Design review: an antibody Fv against a Caudoviricetes DUF1825 domain-containing protein

Target, the DUF1825 domain-containing protein or one domain of it: MSDFFKNEMVRGDIQEMAELQQYCMRAMMTFPALSPEKQYEYFDVLMTLIEKQKIFYTRLTLSDDEEAKEMLKSMRDGALLLGAEPGENLLEMFDDLLTKVEKMRAEAQRRMDA

Starting Fv: VH: QVQLQESGPGLVKPSETLSLTCTVSGFSASSYNVHWVRQAPGKGLEWLGVIYVPGSTSYNTPFTSRLTISVDTSKNQFSLKLSSVTAADTAVYYCARDVRGALDHWGQGTLVTVSS VL: EIVLTQSPDFQSVTPKEKVTITCRASQSVGFYLHWYQQKPDQSPKLLIKHASVLASGIPSRFSGSGSGTDFTLTINSLEAEDAATYYCQQDKDSTWTFGQGTKLEIK

The two are predicted to dock like this:
Amino acid sequence: MSDFFKNEMVRGDIQEMAELQQYCMRAMMTFPALSPEKQYEYFDVLMTLIEKQKIFYTRLTLSDDEEAKEMLKSMRDGALLLGAEPGENLLEMFDDLLTKVEKMRAEAQRRMDA
Amino acid sequence: QVQLQESGPGLVKPSETLSLTCTVSGFSASSYNVHWVRQAPGKGLEWLGVIYVPGSTSYNTPFTSRLTISVDTSKNQFSLKLSSVTAADTAVYYCARDVRGALDHWGQGTLVTVSS
Amino acid sequence: EIVLTQSPDFQSVTPKEKVTITCRASQSVGFYLHWYQQKPDQSPKLLIKHASVLASGIPSRFSGSGSGTDFTLTINSLEAEDAATYYCQQDKDSTWTFGQGTKLEIK
């Protein structure tokens, strides 16, 4: 295990992102049947996940560690497979997603208040 | 590091209002939902209600007319008021922090006895 | 209201044995089901969140499974300190509920 991945904060962040991702995947499977409160929670968790991914991606780009470079390549490859435009800045993709999800969260909040 | 602590009078007279404070540290009261749960002696856990960020509440049905949960973010404190109490309201009262539907940290609880 | 029914209400068990506690919901709660441990004169402690995710600091002998209406808490090799009352809790609806509890004692 490289020095980058031995850092306890780095390992904690990776585990937290994995837990948030699992939550989002499981909630999405039954999304239409979720209450407005649970739909709000889903979007709130999704925004938290994307924000953590942005920070982690930035840390990977600043590292000279070989395992960090491999993870960065994997993250870029995964984004391309999910539909990111070739040559596009992945941070811009994260920011666009956050804007869209924030609007969906606001709509879910309005349904909670109704 | 995350800590919640309930406080308030241990003895309340019937028909009066039970009033408790939950003081939190290690997190901001403005950032997490907090729930109140009680446990009558020898009995199970009973959910009372929640205060959400940014301040709305939801109460368990039997308590909707008697229960008020509030927050003072400047003091990092939550409050519970339960009006018109009877002996049936004798219990240990807990406050607990909500993270995605799980209560991950609980206060130590405070016993409230309703008696003449 | 979603009623959670635990089984058994009480179980006397031998150390090192595998223990299984069930929680059945009156309607589907998806994965919105959590487990707590409460020792005498103590506050409840979160064990399992979202049906199967181990909470921080909880020993790996604890595990959870299930979805929808049927959930299981498993202790793979019971230790003496596991004597406690166990509760399931759902947050699927705006009104949260707990199961009635399962008390484990050591033989």

Binder residues carry the prefix H: for the heavy chain or L: for the light chain, and target residues have no prefix. Numbering is sequential along each chain.

The site is mostly helical and mixes nonpolar side chains with charged ones. In CDR-L1, L:F31 lies against Y23, R26 and A27, and L:Y32 against Y23, L34 and K38. In CDR-L2, L:H50 rests on Y23 and has a backbone hydrogen bond with R26, while L:V53 touches E19. Salt bridges join framework residue L:K49 to E19 and CDR-L3 residue L:D91 to K38. From CDR-H3, H:R100 reaches L20 and V45.

Nothing here is measured: structures and outcomes alike come from a predictive model. Each candidate is built on and compared with the best design so far, called the template.

Candidate 1. As a result of H:P54Y, predicted affinity is neither appreciably gained nor lost. The CDR-H2 proline only grazes Q109, whereas the larger tyrosine lies against Y40 and M112. Aromatic rings and methionine are usually good partners for tyrosine, but the added contact brings no evident benefit here. The starting design remains the template.

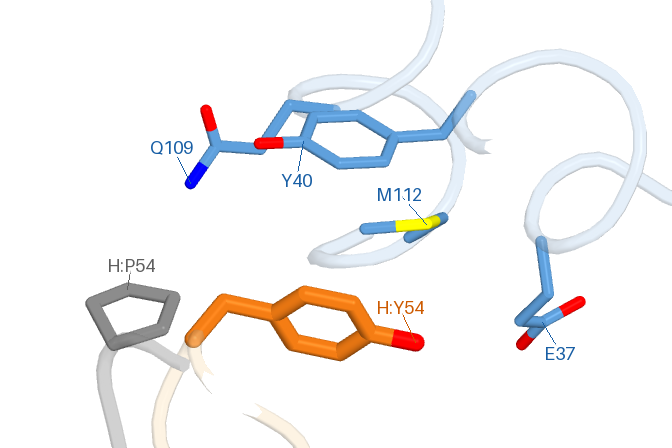
H:P54Y, with the old side chain in gray, the new one in orange, and target residues E37, Y40, Q109 and M112 in blue. These views use one predicted model apiece and draw its polar contacts as dashes; the description keeps to bonds found in a majority of the models.

Candidate 2. If L:D91G is made, the binder is predicted to bind far worse. The CDR-L3 aspartate holds K38 through a salt bridge and a backbone hydrogen bond, although it sits near the similarly charged E41. With glycine, the model cannot place the Fv reliably. Losing the charge pair, and perhaps loosening the loop, seems to outweigh any relief from repulsion. The template keeps L:D91.

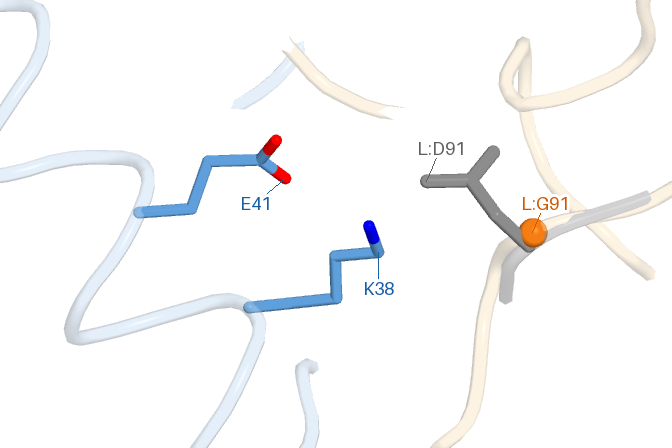
L:D91G, laid onto the template's pose, with target residues K38 and E41.

Candidate 3. From what the model says, L:Y32E likely diminishes binding greatly. The CDR-L1 tyrosine fits against Y23, L34 and K38, and the glutamate version yields no dependable complex. An acid could in principle pair with K38, but it probably makes a poor substitute for a broad ring beside Y23 and L34. The mutation is dropped.

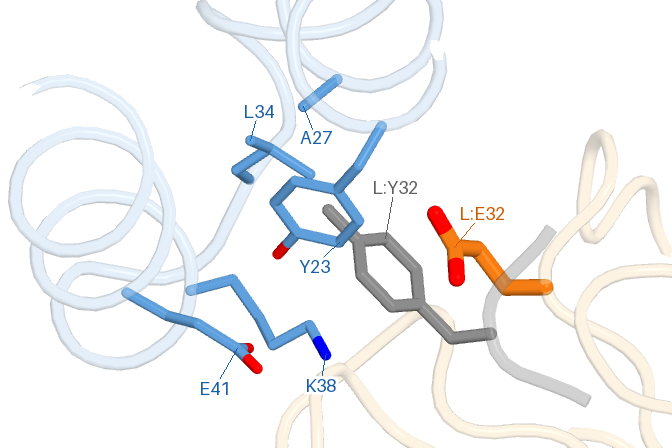
L:Y32E among target residues Y23, A27, L34, K38 and E41.

Candidate 4. With L:Y32A, the binder is expected to bind far less strongly. Alanine removes the ring that meets Y23, L34 and K38, and the binding geometry becomes uncertain. Since alanine adds no charge, this suggests that losing the tyrosine is costly in itself. The template is unchanged.

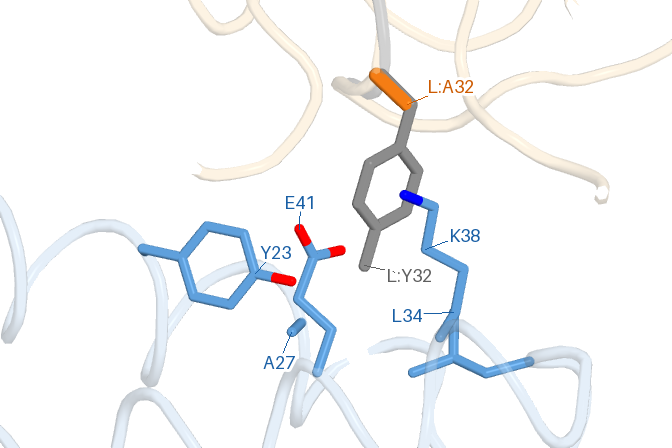
L:Y32A, superposed on the template's pose, near target residues Y23, L34 and K38.

Candidate 5. The pair L:K92F and L:S94D roughly matches the template in predicted binding. In CDR-L3, the lysine brushes S35 and K38, and the phenylalanine is just as loosely engaged with A33, L34 and K38. The serine has no steady partner, while the aspartate brings a negative charge near E37. Both positions may be peripheral, or their effects may cancel. Neither mutation is carried forward.

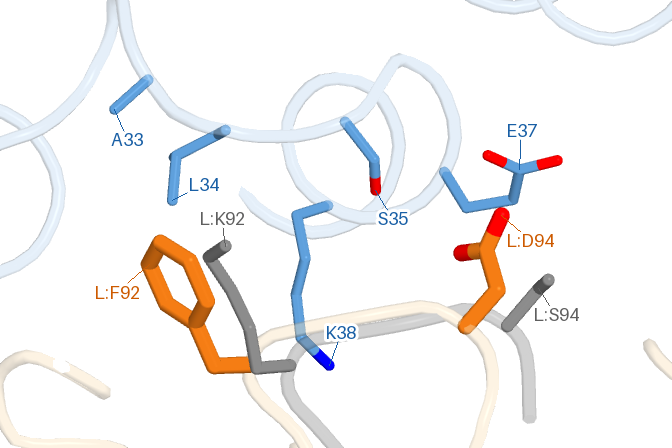
L:K92F and L:S94D with target residues A33, L34, S35, E37 and K38.

Candidate 6. As a result of L:Y32V and L:S94A, much of the predicted affinity is lost. The tyrosine contacts Y23, L34 and K38, the serine has no lasting contact, and the double mutant settles into no trustworthy pose. Valine is nonpolar but probably too short to replace the ring. That reading agrees with candidates 3 and 4, although the two mutations are not separated here. The template stays.

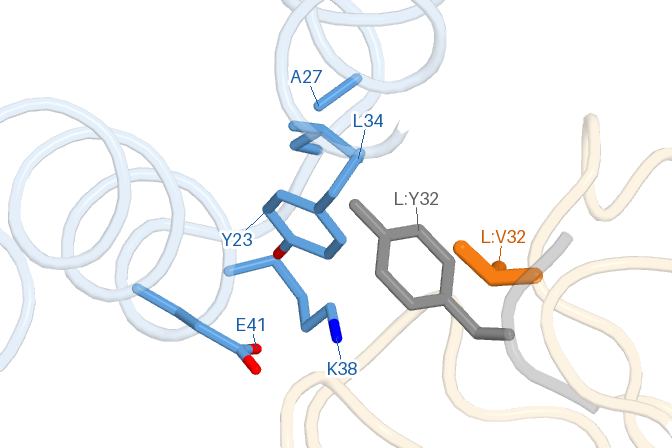
L:Y32V beside target residues Y23, L34 and K38.

Candidate 7. If H:S58K and H:R100Y are made, the binder is predicted to bind better. Position H:58, in CDR-H2, makes no consistent target contact as either serine or lysine. In CDR-H3, tyrosine keeps the arginine's contacts with L20 and V45, adds one with E41 and forms a hydrogen bond to T48. Elsewhere, H:Y52 now meets E37 and M112, and H:P54 closes on Q109. A ring with a polar tip plausibly suits this partly nonpolar patch better than a flexible, charged side chain, but neither mutation is tested alone. Both enter the new template.

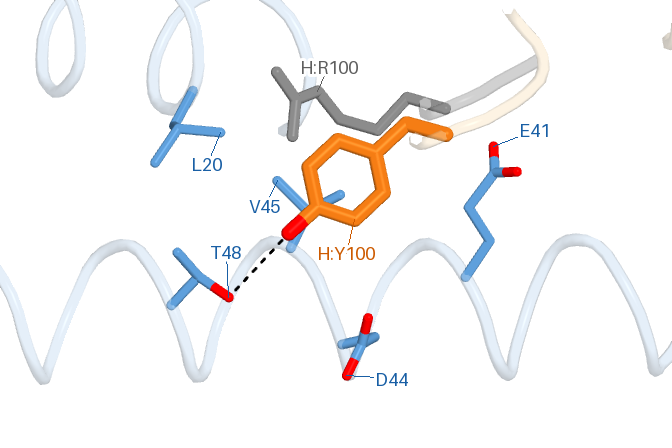
H:R100Y with target residues L20, E41, D44, V45 and T48.

Candidate 8. According to the model, L:Y32K likely weakens binding severely. The ring against Y23, L34 and K38 gives way to a flexible chain, and no convincing arrangement of the complex emerges. Repulsion from K38 may contribute, but acidic and neutral replacements also fare badly, so the missing tyrosine is the simpler explanation. The template keeps L:Y32.

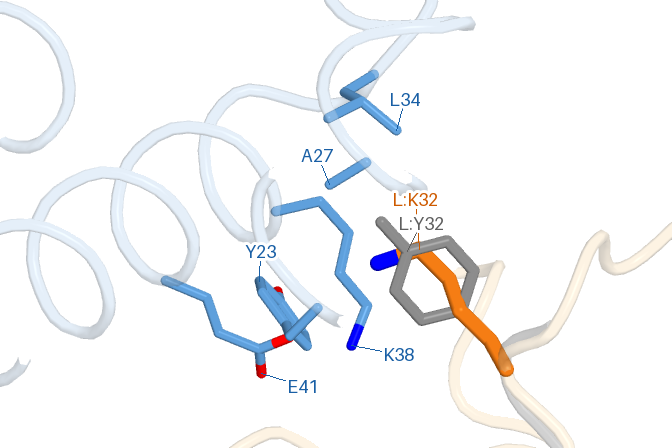
L:Y32K, laid onto the template's pose, with target residues Y23, L34, K38 and E41.

Candidate 9. With L:Y32F, the binder is expected to bind far less strongly. Phenylalanine retains the contacts with Y23, L34 and K38 and adds A27, while L:V53 loses touch with E19. These small shifts do not explain so large a drop. The hydroxyl appears to matter as well as the ring, even though no hydrogen bond from it to the target is seen. The mutation is set aside.

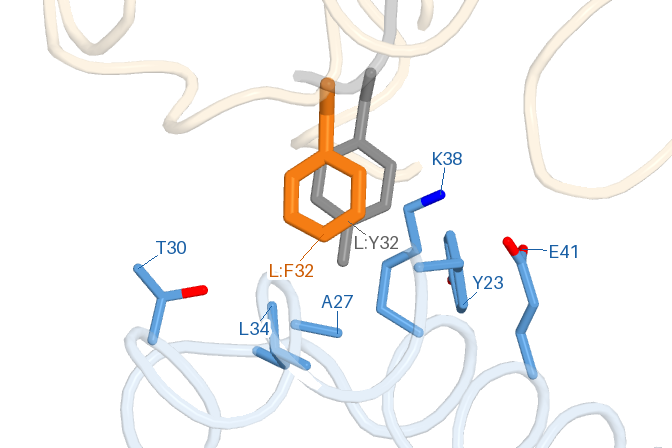
L:Y32F among target residues Y23, A27, T30, L34 and K38.

Candidate 10. H:P54S outperforms the template in predicted binding. The proline rests on Q109, whereas the serine has no steady target partner. H:Y52 also leaves E37 and M112, and L:D91 loses its close packing against K38. In exchange, hydrogen bonds appear from H:Y100 to D44 and from L:S52 to R26. Removing the rigid proline may let CDR-H2 relax and the Fv seat differently. As in candidate 1, more contact from this loop need not mean a better design. This candidate becomes the template.

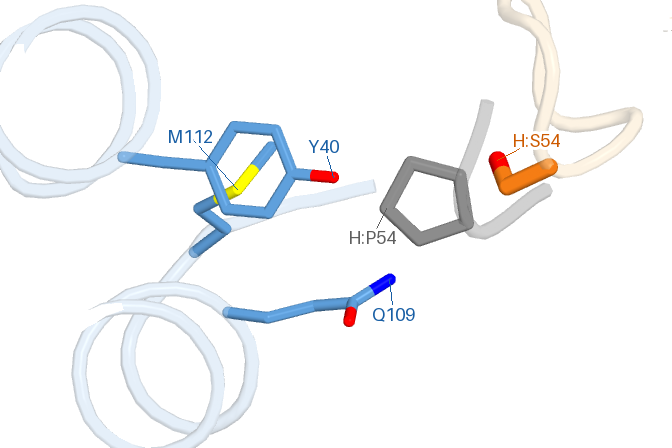
H:P54S with target residues Y40, Q109 and M112.

Candidate 11. As a result of L:S52D, predicted affinity is gained. The CDR-L2 serine's hydrogen bond to R26 becomes a salt bridge, while H:Y100 gives up its hydrogen bond to D44. A carboxylate complements arginine in both charge and hydrogen-bonding geometry, which probably more than repays that loss. L:D52 joins the template.

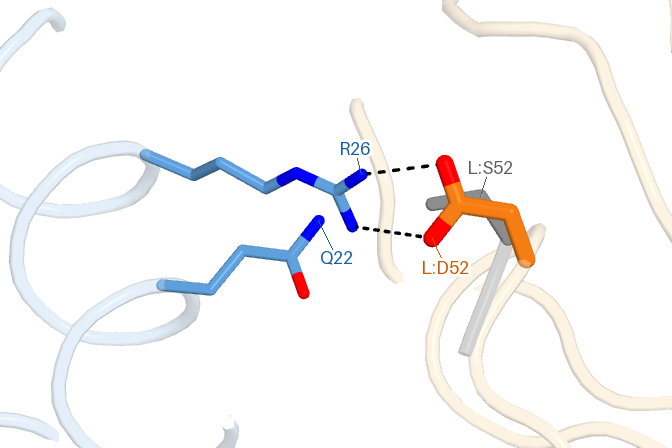
L:S52D beside target residues Q22 and R26.

Candidate 12. If L:F31Y and L:S94N are made, the binder is predicted to bind worse. In CDR-L1, phenylalanine covers Y23, R26 and A27, but tyrosine keeps only R26. In CDR-L3, the serine's glancing touch on E37 becomes close contact and a hydrogen bond with asparagine. H:Y100 also moves off D44. The added hydroxyl may displace the ring at L:31, costing more than the new bond supplies, though the loss cannot be assigned to either mutation. Neither is kept.

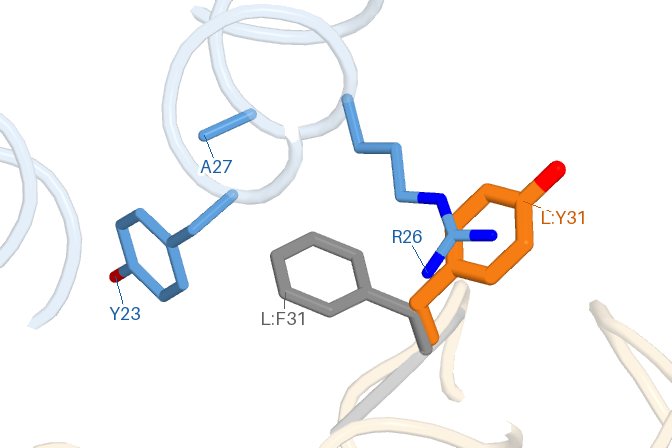
L:F31Y with target residues Y23, R26 and A27.

Candidate 13. The model indicates that H:Y100N with L:H50D likely diminishes binding greatly. In the template, H:Y100 lies along E41, D44 and V45 and hydrogen-bonds to T48, while L:H50 meets Y23 and has its backbone bond with R26. The mutant's placement is too uncertain to assign contacts. Exchanging two rings for short polar side chains probably strips packing from both patches, in unknown shares. The template stands.

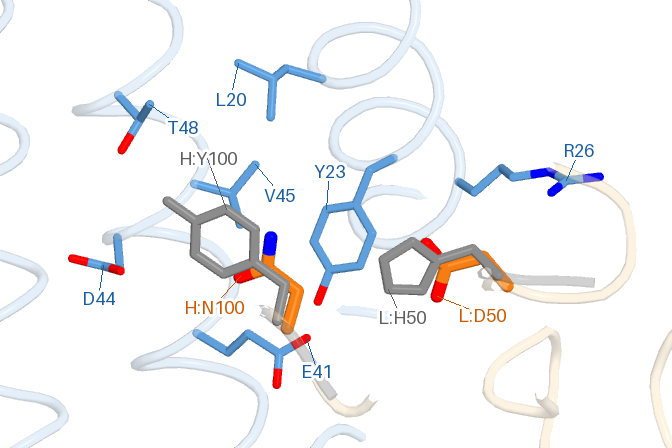
H:Y100N and L:H50D with target residues Y23, R26, E41, D44, V45 and T48.

Candidate 14. With H:Y100M and L:H50A, the binder is expected to bind far less strongly. Methionine keeps V45 and reaches L20 and Y23, but lacks the tyrosine's contacts with E41 and D44 and its bond to T48. Alanine preserves the backbone bond with R26 and loses Y23, while H:Y52 regains M112. Nonpolar contact alone apparently cannot replace what the two rings provide, although their contributions are again unresolved. Both mutations are dropped.

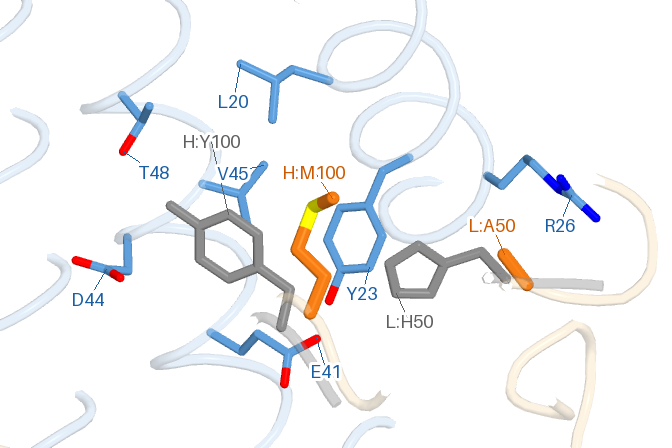
H:Y100M and L:H50A with target residues L20, Y23, R26, V45 and T48.

Candidate 15. L:K49I falls far short of the template in predicted binding. The framework lysine forms a salt bridge with E19, and with isoleucine the model finds no well-defined docking. A shorter, nonpolar side chain presumably leaves that acid without its partner, which suggests that a framework residue can matter as much as one in a CDR. The template keeps L:K49.

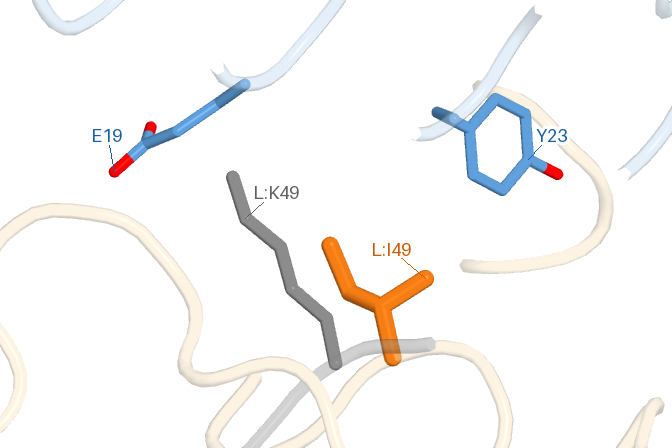
L:K49I near target residues E19 and Y23.

The best design is candidate 11, which carries H:P54S, H:S58K, H:R100Y and L:S52D. It is predicted to bind far better than the starting Fv, and its interface is modelled with confidence.

Final Fv: VH: QVQLQESGPGLVKPSETLSLTCTVSGFSASSYNVHWVRQAPGKGLEWLGVIYVSGSTKYNTPFTSRLTISVDTSKNQFSLKLSSVTAADTAVYYCARDVYGALDHWGQGTLVTVSS VL: EIVLTQSPDFQSVTPKEKVTITCRASQSVGFYLHWYQQKPDQSPKLLIKHADVLASGIPSRFSGSGSGTDFTLTINSLEAEDAATYYCQQDKDSTWTFGQGTKLEIK

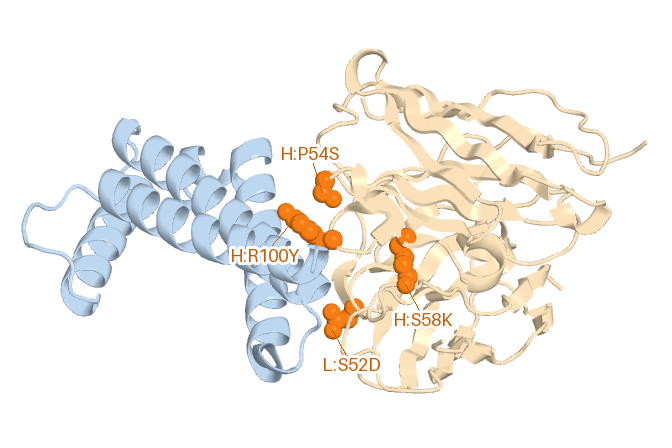
The whole final complex, with the target in pale blue, the binder in pale orange and the side chains that differ from the start as orange spheres.

Against this target, the predictions favor a cluster of light-chain rings around Y23. The clearest requirement is tyrosine at L:32, where glutamate, alanine, lysine and even phenylalanine each cause a large predicted loss, as does valine in a double mutant. Phenylalanine at L:31 and histidine at L:50 also look worth keeping, though that evidence comes only from paired mutations.

Around the cluster, the predictions favor complementary charges: lysine at L:49 for E19, aspartate at L:52 for R26 and aspartate at L:91 for K38. On the heavy chain, the preferred designs have tyrosine at H:100, spanning E41, D44 and V45 and bonding to T48, although that position is never varied alone. Serine is preferred to proline at H:54.

The changes to avoid are shrinking the interface rings, removing a salt-bridge partner and treating phenylalanine and tyrosine as interchangeable. Added contacts from H:54 or L:94 come with no predicted gain in the candidates that place a larger side chain there.